The starting design was a nanobody of 122 residues, modelled with all three of its CDR loops against a helical face of a DUF2153 domain-containing protein from Thermoproteaceae.

Target sequence: MGSEDLKRQAIRAHIAGLITRLENWVKDQKRFMDELQKYGDYIVTQDRLSLLLSAQAMLYYIERTLKDFESWLNNPMITSIMPIDMLKELEERLRDIAIEFVKLDIDHTSRYVDILRKMENENEIPDILRLYIEQRGIVPQRGQQGEQGEVPRFM

Starting nanobody: QVQLVESGGGSVQPGESLRLSCQASGRLFFLYIMAWYRQAPGKQRELVARINILDDTTYGDSAWGRFTISRDNTRNTVYLQMTSLNVEDTAVYYCNGENPFRRSGGGGNNYWGRGTQVTVSS

Folding the sequences together gives this model.
């Protein structure tokens, strides 16, 4: 076949691989957050914060990939090369991924805010983490209002 | 990418009900935080109701207890069921869709419909 057919196959294969990776990232983050909830009382507060910062990086990549899918599936040049049943399958899988991502995002934000408030009230936020937080646009608050209500979403 | 078209507005008497619909175009409609806002003459636009992908809802003070937001992802439609309408509910009602992706920086898109007029008069 011609080189255009090979390019179309490559795009379809990339998208299929990426949605499987998204599903695995979401599963791994759900397990991570569940384990942190289950065993978090046995972990000192600073180490719990470090673990949540690691989760934040993965949540960032999950969200970036979801944005890419939103862009791609609303681009007729890309959707025209996909069979209708592939498009329906992608949308169904992306719905499940997006639901679980939003649950993770809410849970992570809530736990992150609670830990920062605890550390701020006890003056235990290390100076290096304050700089790291400030560079990412995270606003440590004593229980107060950000522009999105309590605390802006991170990364 | 997303286009929003409201329908269901009209003139009614106090105490009556109306159901507004908002038809969304585009793929992945389910990602968006969907909302109804309203603006009465001489007033600022205010939130009426909001719903996210988990069906968590938030209502503005003027709507609480009387209005219900819901969504049907198979029809790409958001509804506002309004009951016990009074003259203060007279306004243009706007459908809004907001992109929820905030961690990765840069705002997502924020889409508005043209609005549908609701008039409550005796």
């Amino acid at each position: 076949m011609g080189s255009e057919d090979l390019k179309r196959q490559a795009i379809r294969a990339h998208i299929a691989g990426l949605i499987t990776r998204l599903e695995n990232w979401v599963k791994d983050q759900k397990r991570f957050m569940d384990e942190l909830q289950k065993y978090g009382d046995y972990i000192v507060t600073q180490d719990r914060l470090s673990l949540l910062l690691s989760a934040q990086a993965m949540l960032y990549y999950i969200e970036r990939t979801l944005k890419d899918f939103e862009s791609w599936l609303n681009n007729p040049m890309i959707t025209s090369i996909m069979p209708i049943d592939m498009l329906k399958e992608l949308e169904e899988r992306l719905r499940d991924i997006a639901i679980e991502f939003v649950k993770l995002d809410i849970d992570h934000t809530s736990r992150y805010v609670d830990i920062l408030r605890k550390m701020e009230n006890e003056n235990e936020i290390p100076d290096i983490l304050r700089l790291y937080i400030e560079q990412r646009g995270i606003v440590p608050q004593r229980g107060q209002q950000g522009e999105q209500g309590e605390v802006p979403r991170f990364m | 990418q997303v286009q929003l078209v409201e329908s269901g507005g009209g003139s009614v008497q106090p105490g009556e009900s109306l159901r507004l619909s908002c038809q969304a175009s585009g793929r992945l409609f389910f990602l968006y935080i969907m909302a109804w806002y309203r603006q009465a003459p001489g007033k600022q636009r205010e939130l009426v109701a909001r719903i996210n992908i988990l069906d968590d809802t938030t209502y503005g003070d003027s709507a609480w207890g009387r209005f219900t937001i819901s969504r049907d992802n198979t029809r790409n439609t958001v509804y506002l069921q309004m009951t016990s309408l009074n003259v203060e509910d007279t306004a243009v009602y706007y459908c809004n869709g907001e992109n929820p992706f905030r961690r990765s920086g840069g705002g997502g898109n924020n889409y508005w419909g043209r609005g549908t007029q609701v008039t409550v008069s005796s």

Residues are numbered sequentially along each chain, not by an antibody scheme. In CDR1, Arg27 formed a salt bridge with target Glu91, while Leu28, Phe30, Leu31 and Tyr32 covered the target surface around Glu70, Leu73, Leu94 and Arg95. In CDR2, Ile53 and Leu54 rested on target Ile99 and Val102. CDR3 gathered around target Glu63, with Arg103 reaching across to target Asp105. All structures and binding outcomes described here were computed, and none was measured. Each mutant was built on the current lead, the best design up to that point, and compared with it.

The first substitution, F30I, was predicted to keep binding steady. Phe30 had lain against target Leu94 and Arg95, and isoleucine reached only Arg95, while the binder's Leu28 picked up target Glu91. An aromatic ring was apparently dispensable here when another hydrophobic group replaced it.

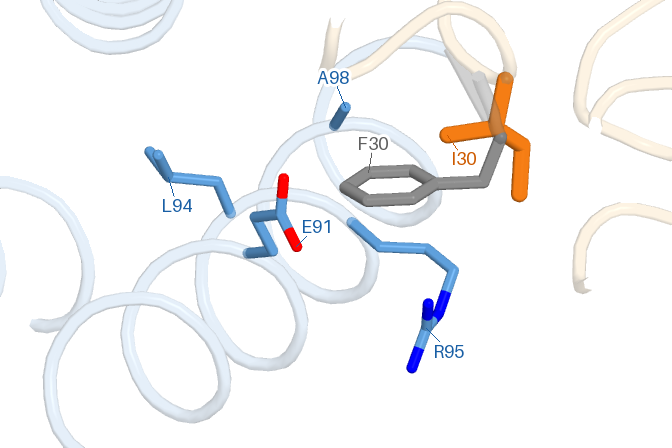
F30I beside target Glu91, Leu94, Arg95 and Ala98, with the old side chain in gray, the new one in orange and target residues in blue. Each close-up shows one of several predicted models, with close polar atoms joined by dashes; the text counts only contacts that most of the models share.

The double mutant I53A/R102A had far lower predicted affinity than the current lead, and could not be placed reliably on the target. Ile53 had covered target Ala98, Ile99 and Val102, whereas Arg102 had bonded to target Glu63 through its backbone, which alanine retains. Lost hydrophobic bulk at 53 was thus the likelier cause, although the substitutions were not separated.

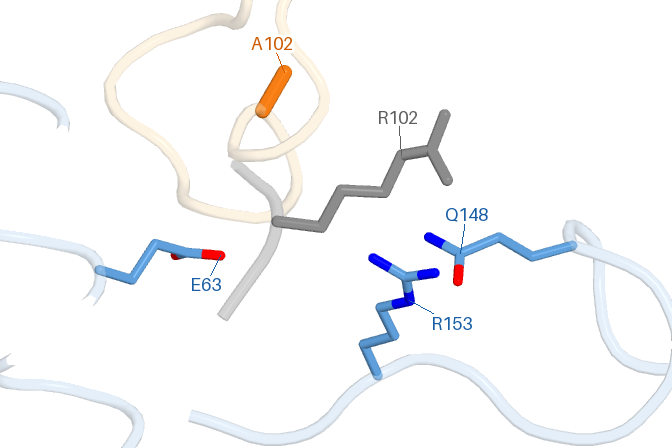
R102A near target Glu63, Gln148 and Arg153, with the mutant laid onto the earlier design's pose.

When L54N was compared with the current lead, its modelled binding was judged worse. Leucine had spanned target Ile99, Val102 and Lys103, but asparagine touched only Ile99. A small polar amide was probably a poor cover for this largely nonpolar patch.

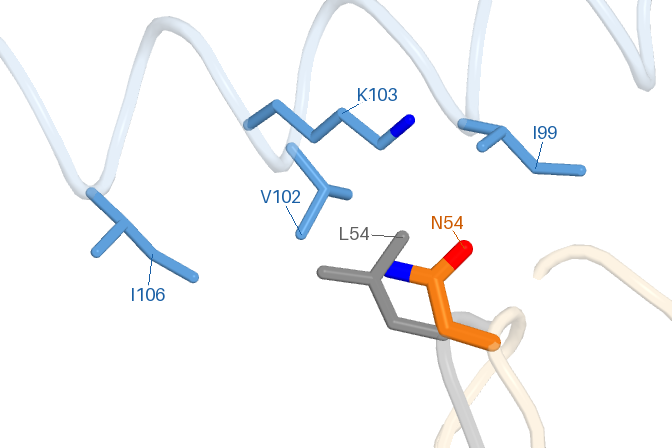
L54N with target Ile99, Val102, Lys103 and Ile106.

Together, L54E and R103F lowered predicted binding sharply and left no dependable model of the complex. One put a charge at the hydrophobic patch around target Ile99. The other removed the arginine's salt bridge to target Asp105 and its hydrogen bonds to target His108 and Thr109. Either could have been responsible.

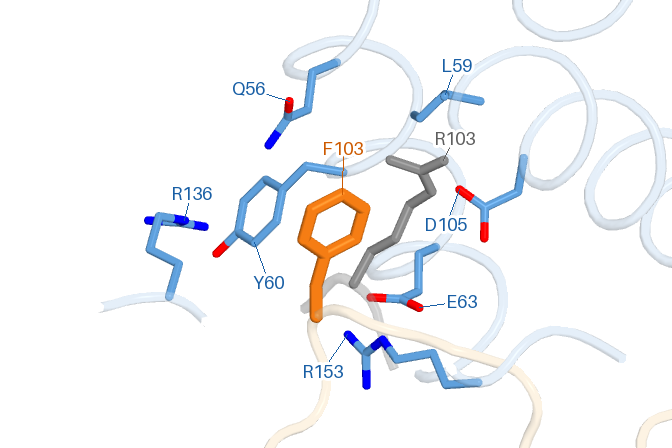
R103F among target residues including Leu59, Glu63 and Asp105.

For P100D, computed affinity was lower than the lead's. Pro100 had only grazed target Glu63 and Arg153, and aspartate brought a negative charge close to Glu63. The nanobody shifted, its Arg102 making new contacts and its Ile53 leaving target Ile99. Repulsion between the carboxylates may have driven the movement.

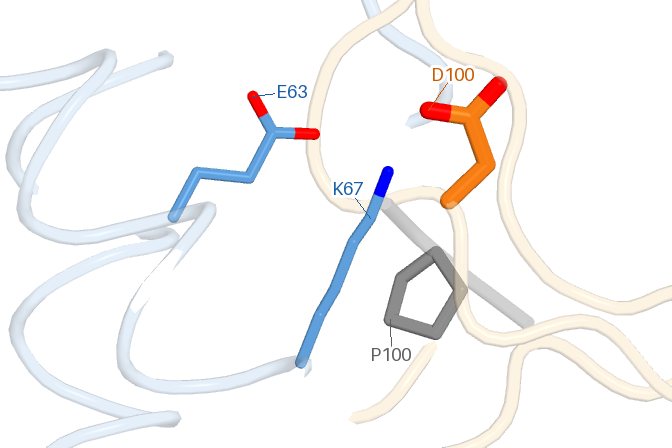
P100D near target Glu63 and Lys67.

The R102D mutant was judged about equivalent to the lead in predicted binding. Arg102 had bonded through its backbone to target Glu63 and sat near the like-charged target Arg153; aspartate lay against target Lys67 instead. The binder's Arg103 gained a salt bridge to Glu63, while its Tyr32 lost packing on target Glu70. Tolerance of a charge reversal suggested that this side chain mattered little, and the arginine stayed.

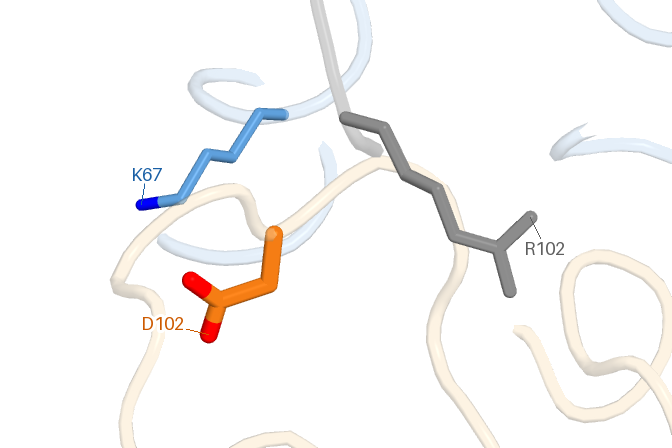
R102D beside target Lys67, with the old binder laid onto the new pose.

The substitution L31F raised predicted binding. Leucine had met only target Glu70, whereas phenylalanine also reached target Leu66, Leu94 and Ala98, and the binder's Leu28 gained contact with target Glu91. The larger ring seemed to fill a hydrophobic recess that leaf-like aromatic groups could enter more deeply than leucine. This mutant became the current lead.

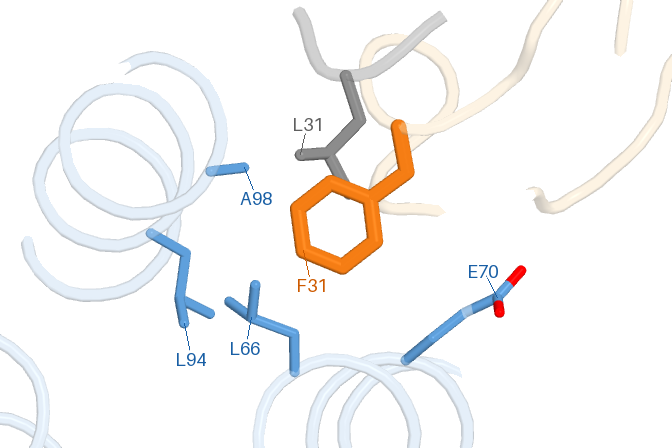
L31F among target Leu66, Glu70, Leu94 and Ala98.

Mutant R27Q/D56N showed much lower computed affinity than the new lead, with no trustworthy placement. Glutamine could not reproduce the salt bridge from Arg27 to target Glu91, while Asp56 had scarcely brushed target Met155. That pointed toward position 27, though the pair could not prove it.

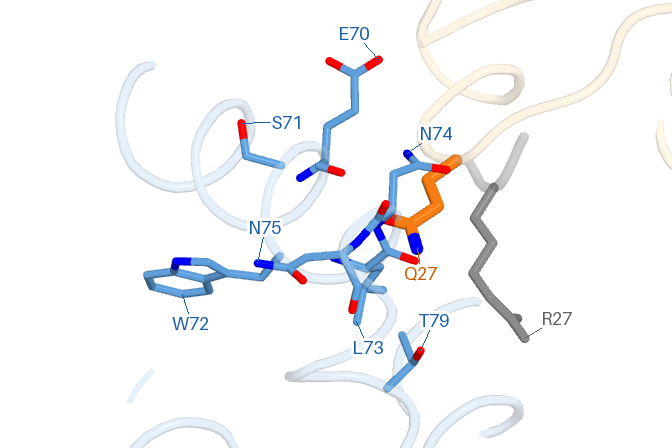
R27Q near target Glu70, Leu73 and Asn74, with the mutant laid onto the earlier design's pose.

Set against the lead, F30H with R50Y was predicted to bind far worse, and its position on the target was again uncertain. Phe30 had packed against target Glu91, Leu94 and Arg95, while Arg50 had been marginal, near target Val151 and Met155. The more polar histidine may have suited its site poorly, but a bulky tyrosine at 50 could also have disturbed the binder.

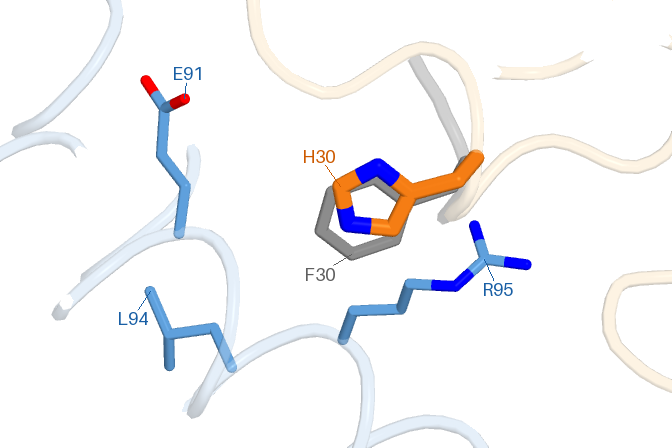
F30H beside target Glu91, Leu94 and Arg95.

Next, P100I strengthened predicted binding. In the current lead, proline had touched target Phe154 and made a backbone hydrogen bond to target Arg153; isoleucine packed on target Val102 instead. The binder's Arg103 regained target Leu59 and His108, and its Ser104 regained a backbone bond to target Glu63, while other contacts lapsed, including the bond from binder Asn99 to target Glu70. A hydrophobic anchor on the helix plausibly seated CDR3 better, and Ile100 was carried forward.

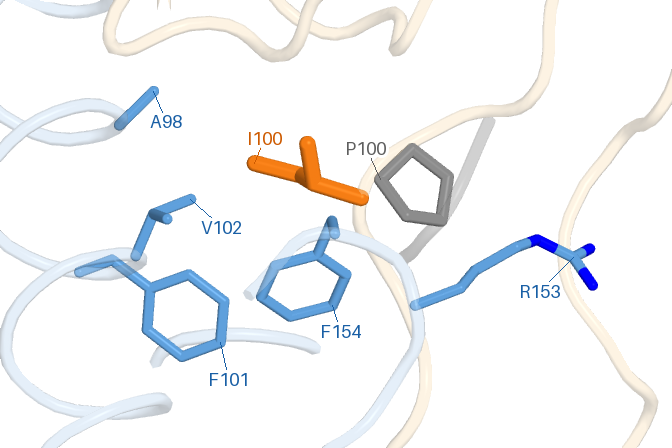
P100I with target Ala98, Phe101, Val102, Arg153 and Phe154.

The F31L/L54I mutant fell below the current lead in computed affinity. Returning to leucine at 31 gave up target Leu66 and Ala98, and isoleucine at 54 kept target Ile99 and Val102 but lost Lys103. The result agreed with the earlier benefit of Phe31, leaving the effect of Ile54 unresolved.

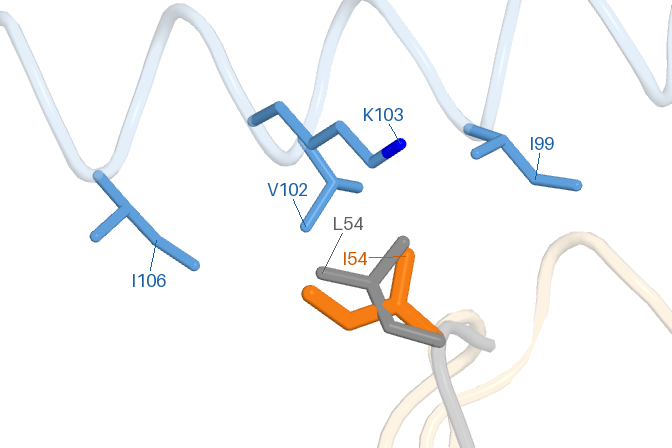
L54I with target Ile99, Val102, Lys103 and Ile106.

With F101Y, modelled binding was judged comparable to the lead's. Tyrosine kept the phenylalanine's contacts with target Glu63, Leu66 and Lys67, and added packing and a hydrogen bond to target Glu70. The new bond may only have repaid the cost of stripping water from the polar groups. The binder kept Phe101.

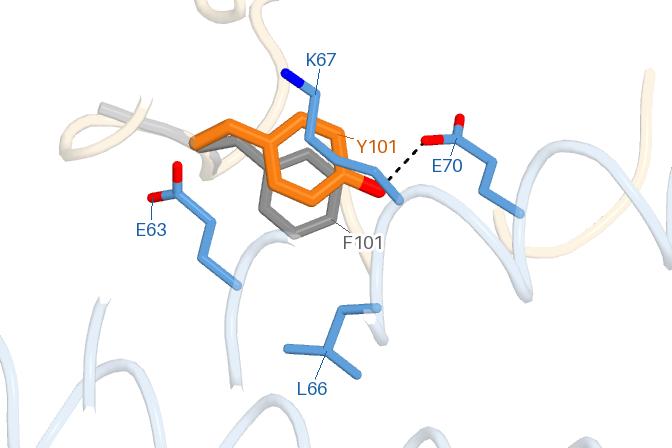
F101Y among target Glu63, Leu66, Lys67 and Glu70.

In combination, L54Y and R103Y improved predicted binding. Tyr54 held target Ile99 and Val102 without reaching Lys103, so that contact was evidently not essential. Tyr103 gave up the arginine's contacts with target His108 and exchanged the salt bridge to target Asp105 for a hydrogen bond. It kept the backbone bond to target Glu63 and the packing on Leu59, and spread onto target Gln56, Tyr60 and Phe101. This broader packing was a plausible source of the gain, but neither substitution was tested alone. Both entered the current lead.

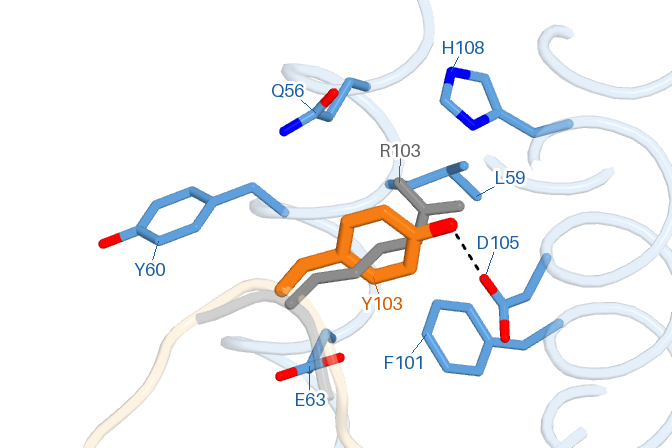
R103Y among target Gln56, Leu59, Tyr60, Glu63, Phe101, Asp105 and His108.

Mutant F30D had far weaker predicted affinity than this lead and yielded no reliable complex. Aspartate removed the ring that had covered target Glu91, Leu94 and Arg95, and introduced a negative charge near Glu91. Since isoleucine had been tolerated, the position seemed to need nonpolar character more than a particular shape.

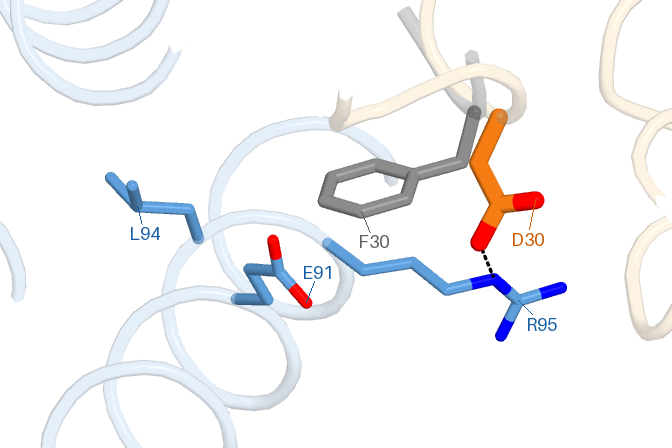
F30D beside target Glu91, Leu94 and Arg95.

When I100L was assessed against the lead, its computed binding was judged far worse. Ile100 by now lay against target Ala98, Phe101 and Val102, and leucine kept all but Ala98. So small a difference in contacts did not explain so large a loss. Isoleucine branches closer to the backbone, which may have mattered for fit or loop shape.

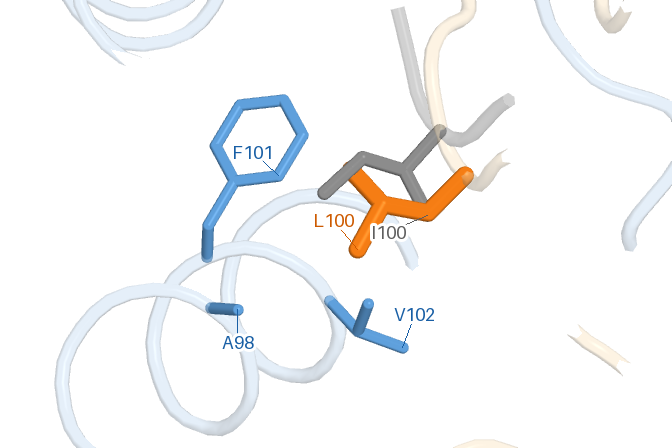
I100L with target Ala98, Phe101 and Val102.

The substitution R27Y reduced predicted binding. Tyrosine preserved the packing on target Leu73 and the backbone bond to target Asn74, and packed against Asn74 and Glu91 as well. However, it offered Glu91 only a neutral hydrogen bond in place of the salt bridge, suggesting that charge was worth more here than added surface.

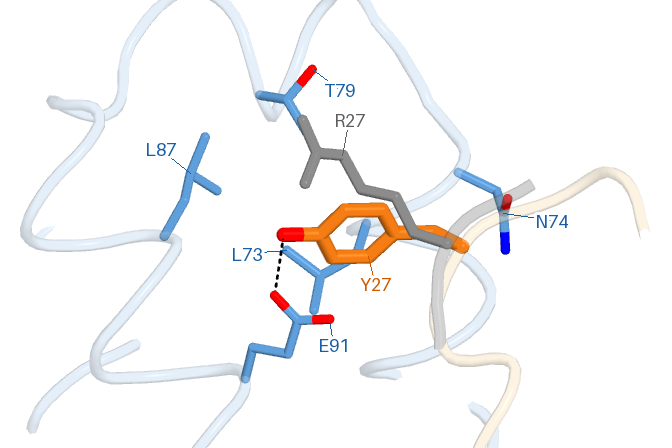
R27Y among target Leu73, Asn74, Thr79, Leu87 and Glu91.

For F30Y with I53F, modelled affinity was far below the lead's. Tyr30 kept the earlier packing and added a hydrogen bond to the backbone of target Glu91, and Phe53 still met target Ala98, Ile99 and Val102. The contacts did not account for the decline; crowding by either larger side chain was one possibility.

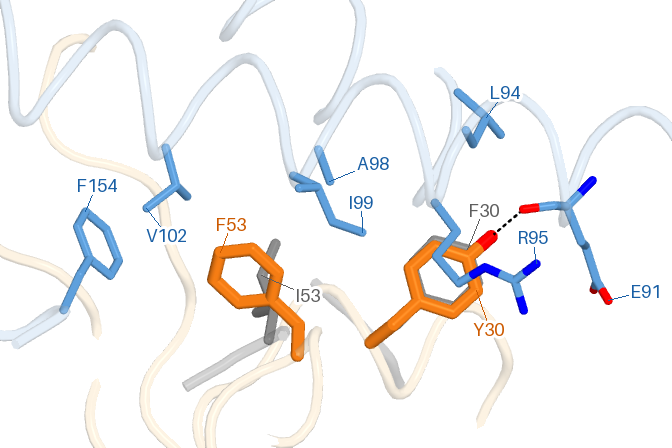
F30Y and I53F along target Glu91, Leu94, Arg95, Ala98, Ile99 and Val102.

The I100K mutant was judged far worse than the lead in predicted binding, and no convincing arrangement emerged. Lysine put a flexible, charged side chain where isoleucine had fitted against target Ala98, Phe101 and Val102. Burying that charge would probably have been costly.

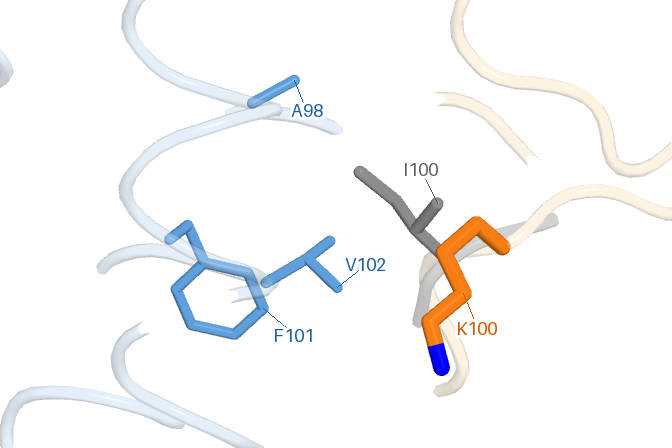
I100K with target Ala98, Phe101 and Val102.

The best design overall carried L31F, L54Y, P100I and R103Y. It was predicted to bind far better than the starting nanobody, with a confidently modelled interface.

Final nanobody: QVQLVESGGGSVQPGESLRLSCQASGRLFFFYIMAWYRQAPGKQRELVARINIYDDTTYGDSAWGRFTISRDNTRNTVYLQMTSLNVEDTAVYYCNGENIFRYSGGGGNNYWGRGTQVTVSS

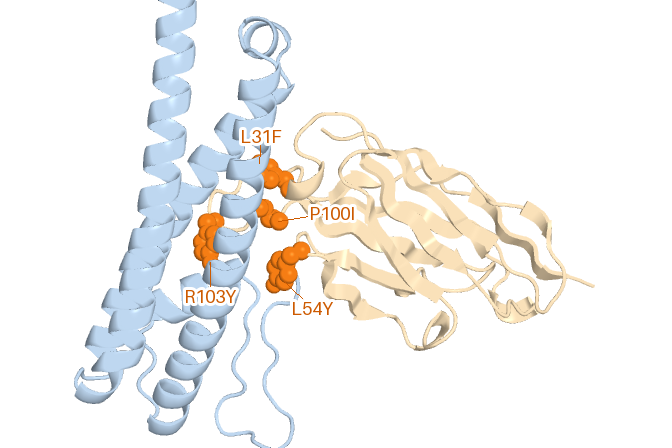
The whole final complex, with the target in pale blue, the binder in pale orange and the side chains that differ from the start as orange spheres.

The predictions favored a binder that covered the target's hydrophobic strip from Leu94 through Ala98 and Ile99 to Val102 with closely fitted side chains. That meant phenylalanine at binder position 31, reaching across to target Leu66, and specifically isoleucine at 100. Position 30 accepted phenylalanine or isoleucine, and 54 suited leucine or, alongside Tyr103, tyrosine. Isoleucine was best retained at 53, though its replacements were tried only in pairs.

Around this core, the models favored arginine at binder position 27 for target Glu91, and an aromatic ring at 101 against target Leu66 and Lys67. In company with Tyr54, they favored tyrosine at 103, packing near target Leu59 and Tyr60 and bonding to Asp105. The binder's Tyr32 bonded to target Glu70, and the backbone of binder residues 102 to 104 held target Glu63, with the side chain at 102 apparently free to vary. The predictions disfavored charges at 30 and 100, a small polar residue at 54, and loss of the positive charge at 27. Neither an extra hydrogen bond nor a seemingly conservative hydrophobic exchange was enough to ensure better predicted binding.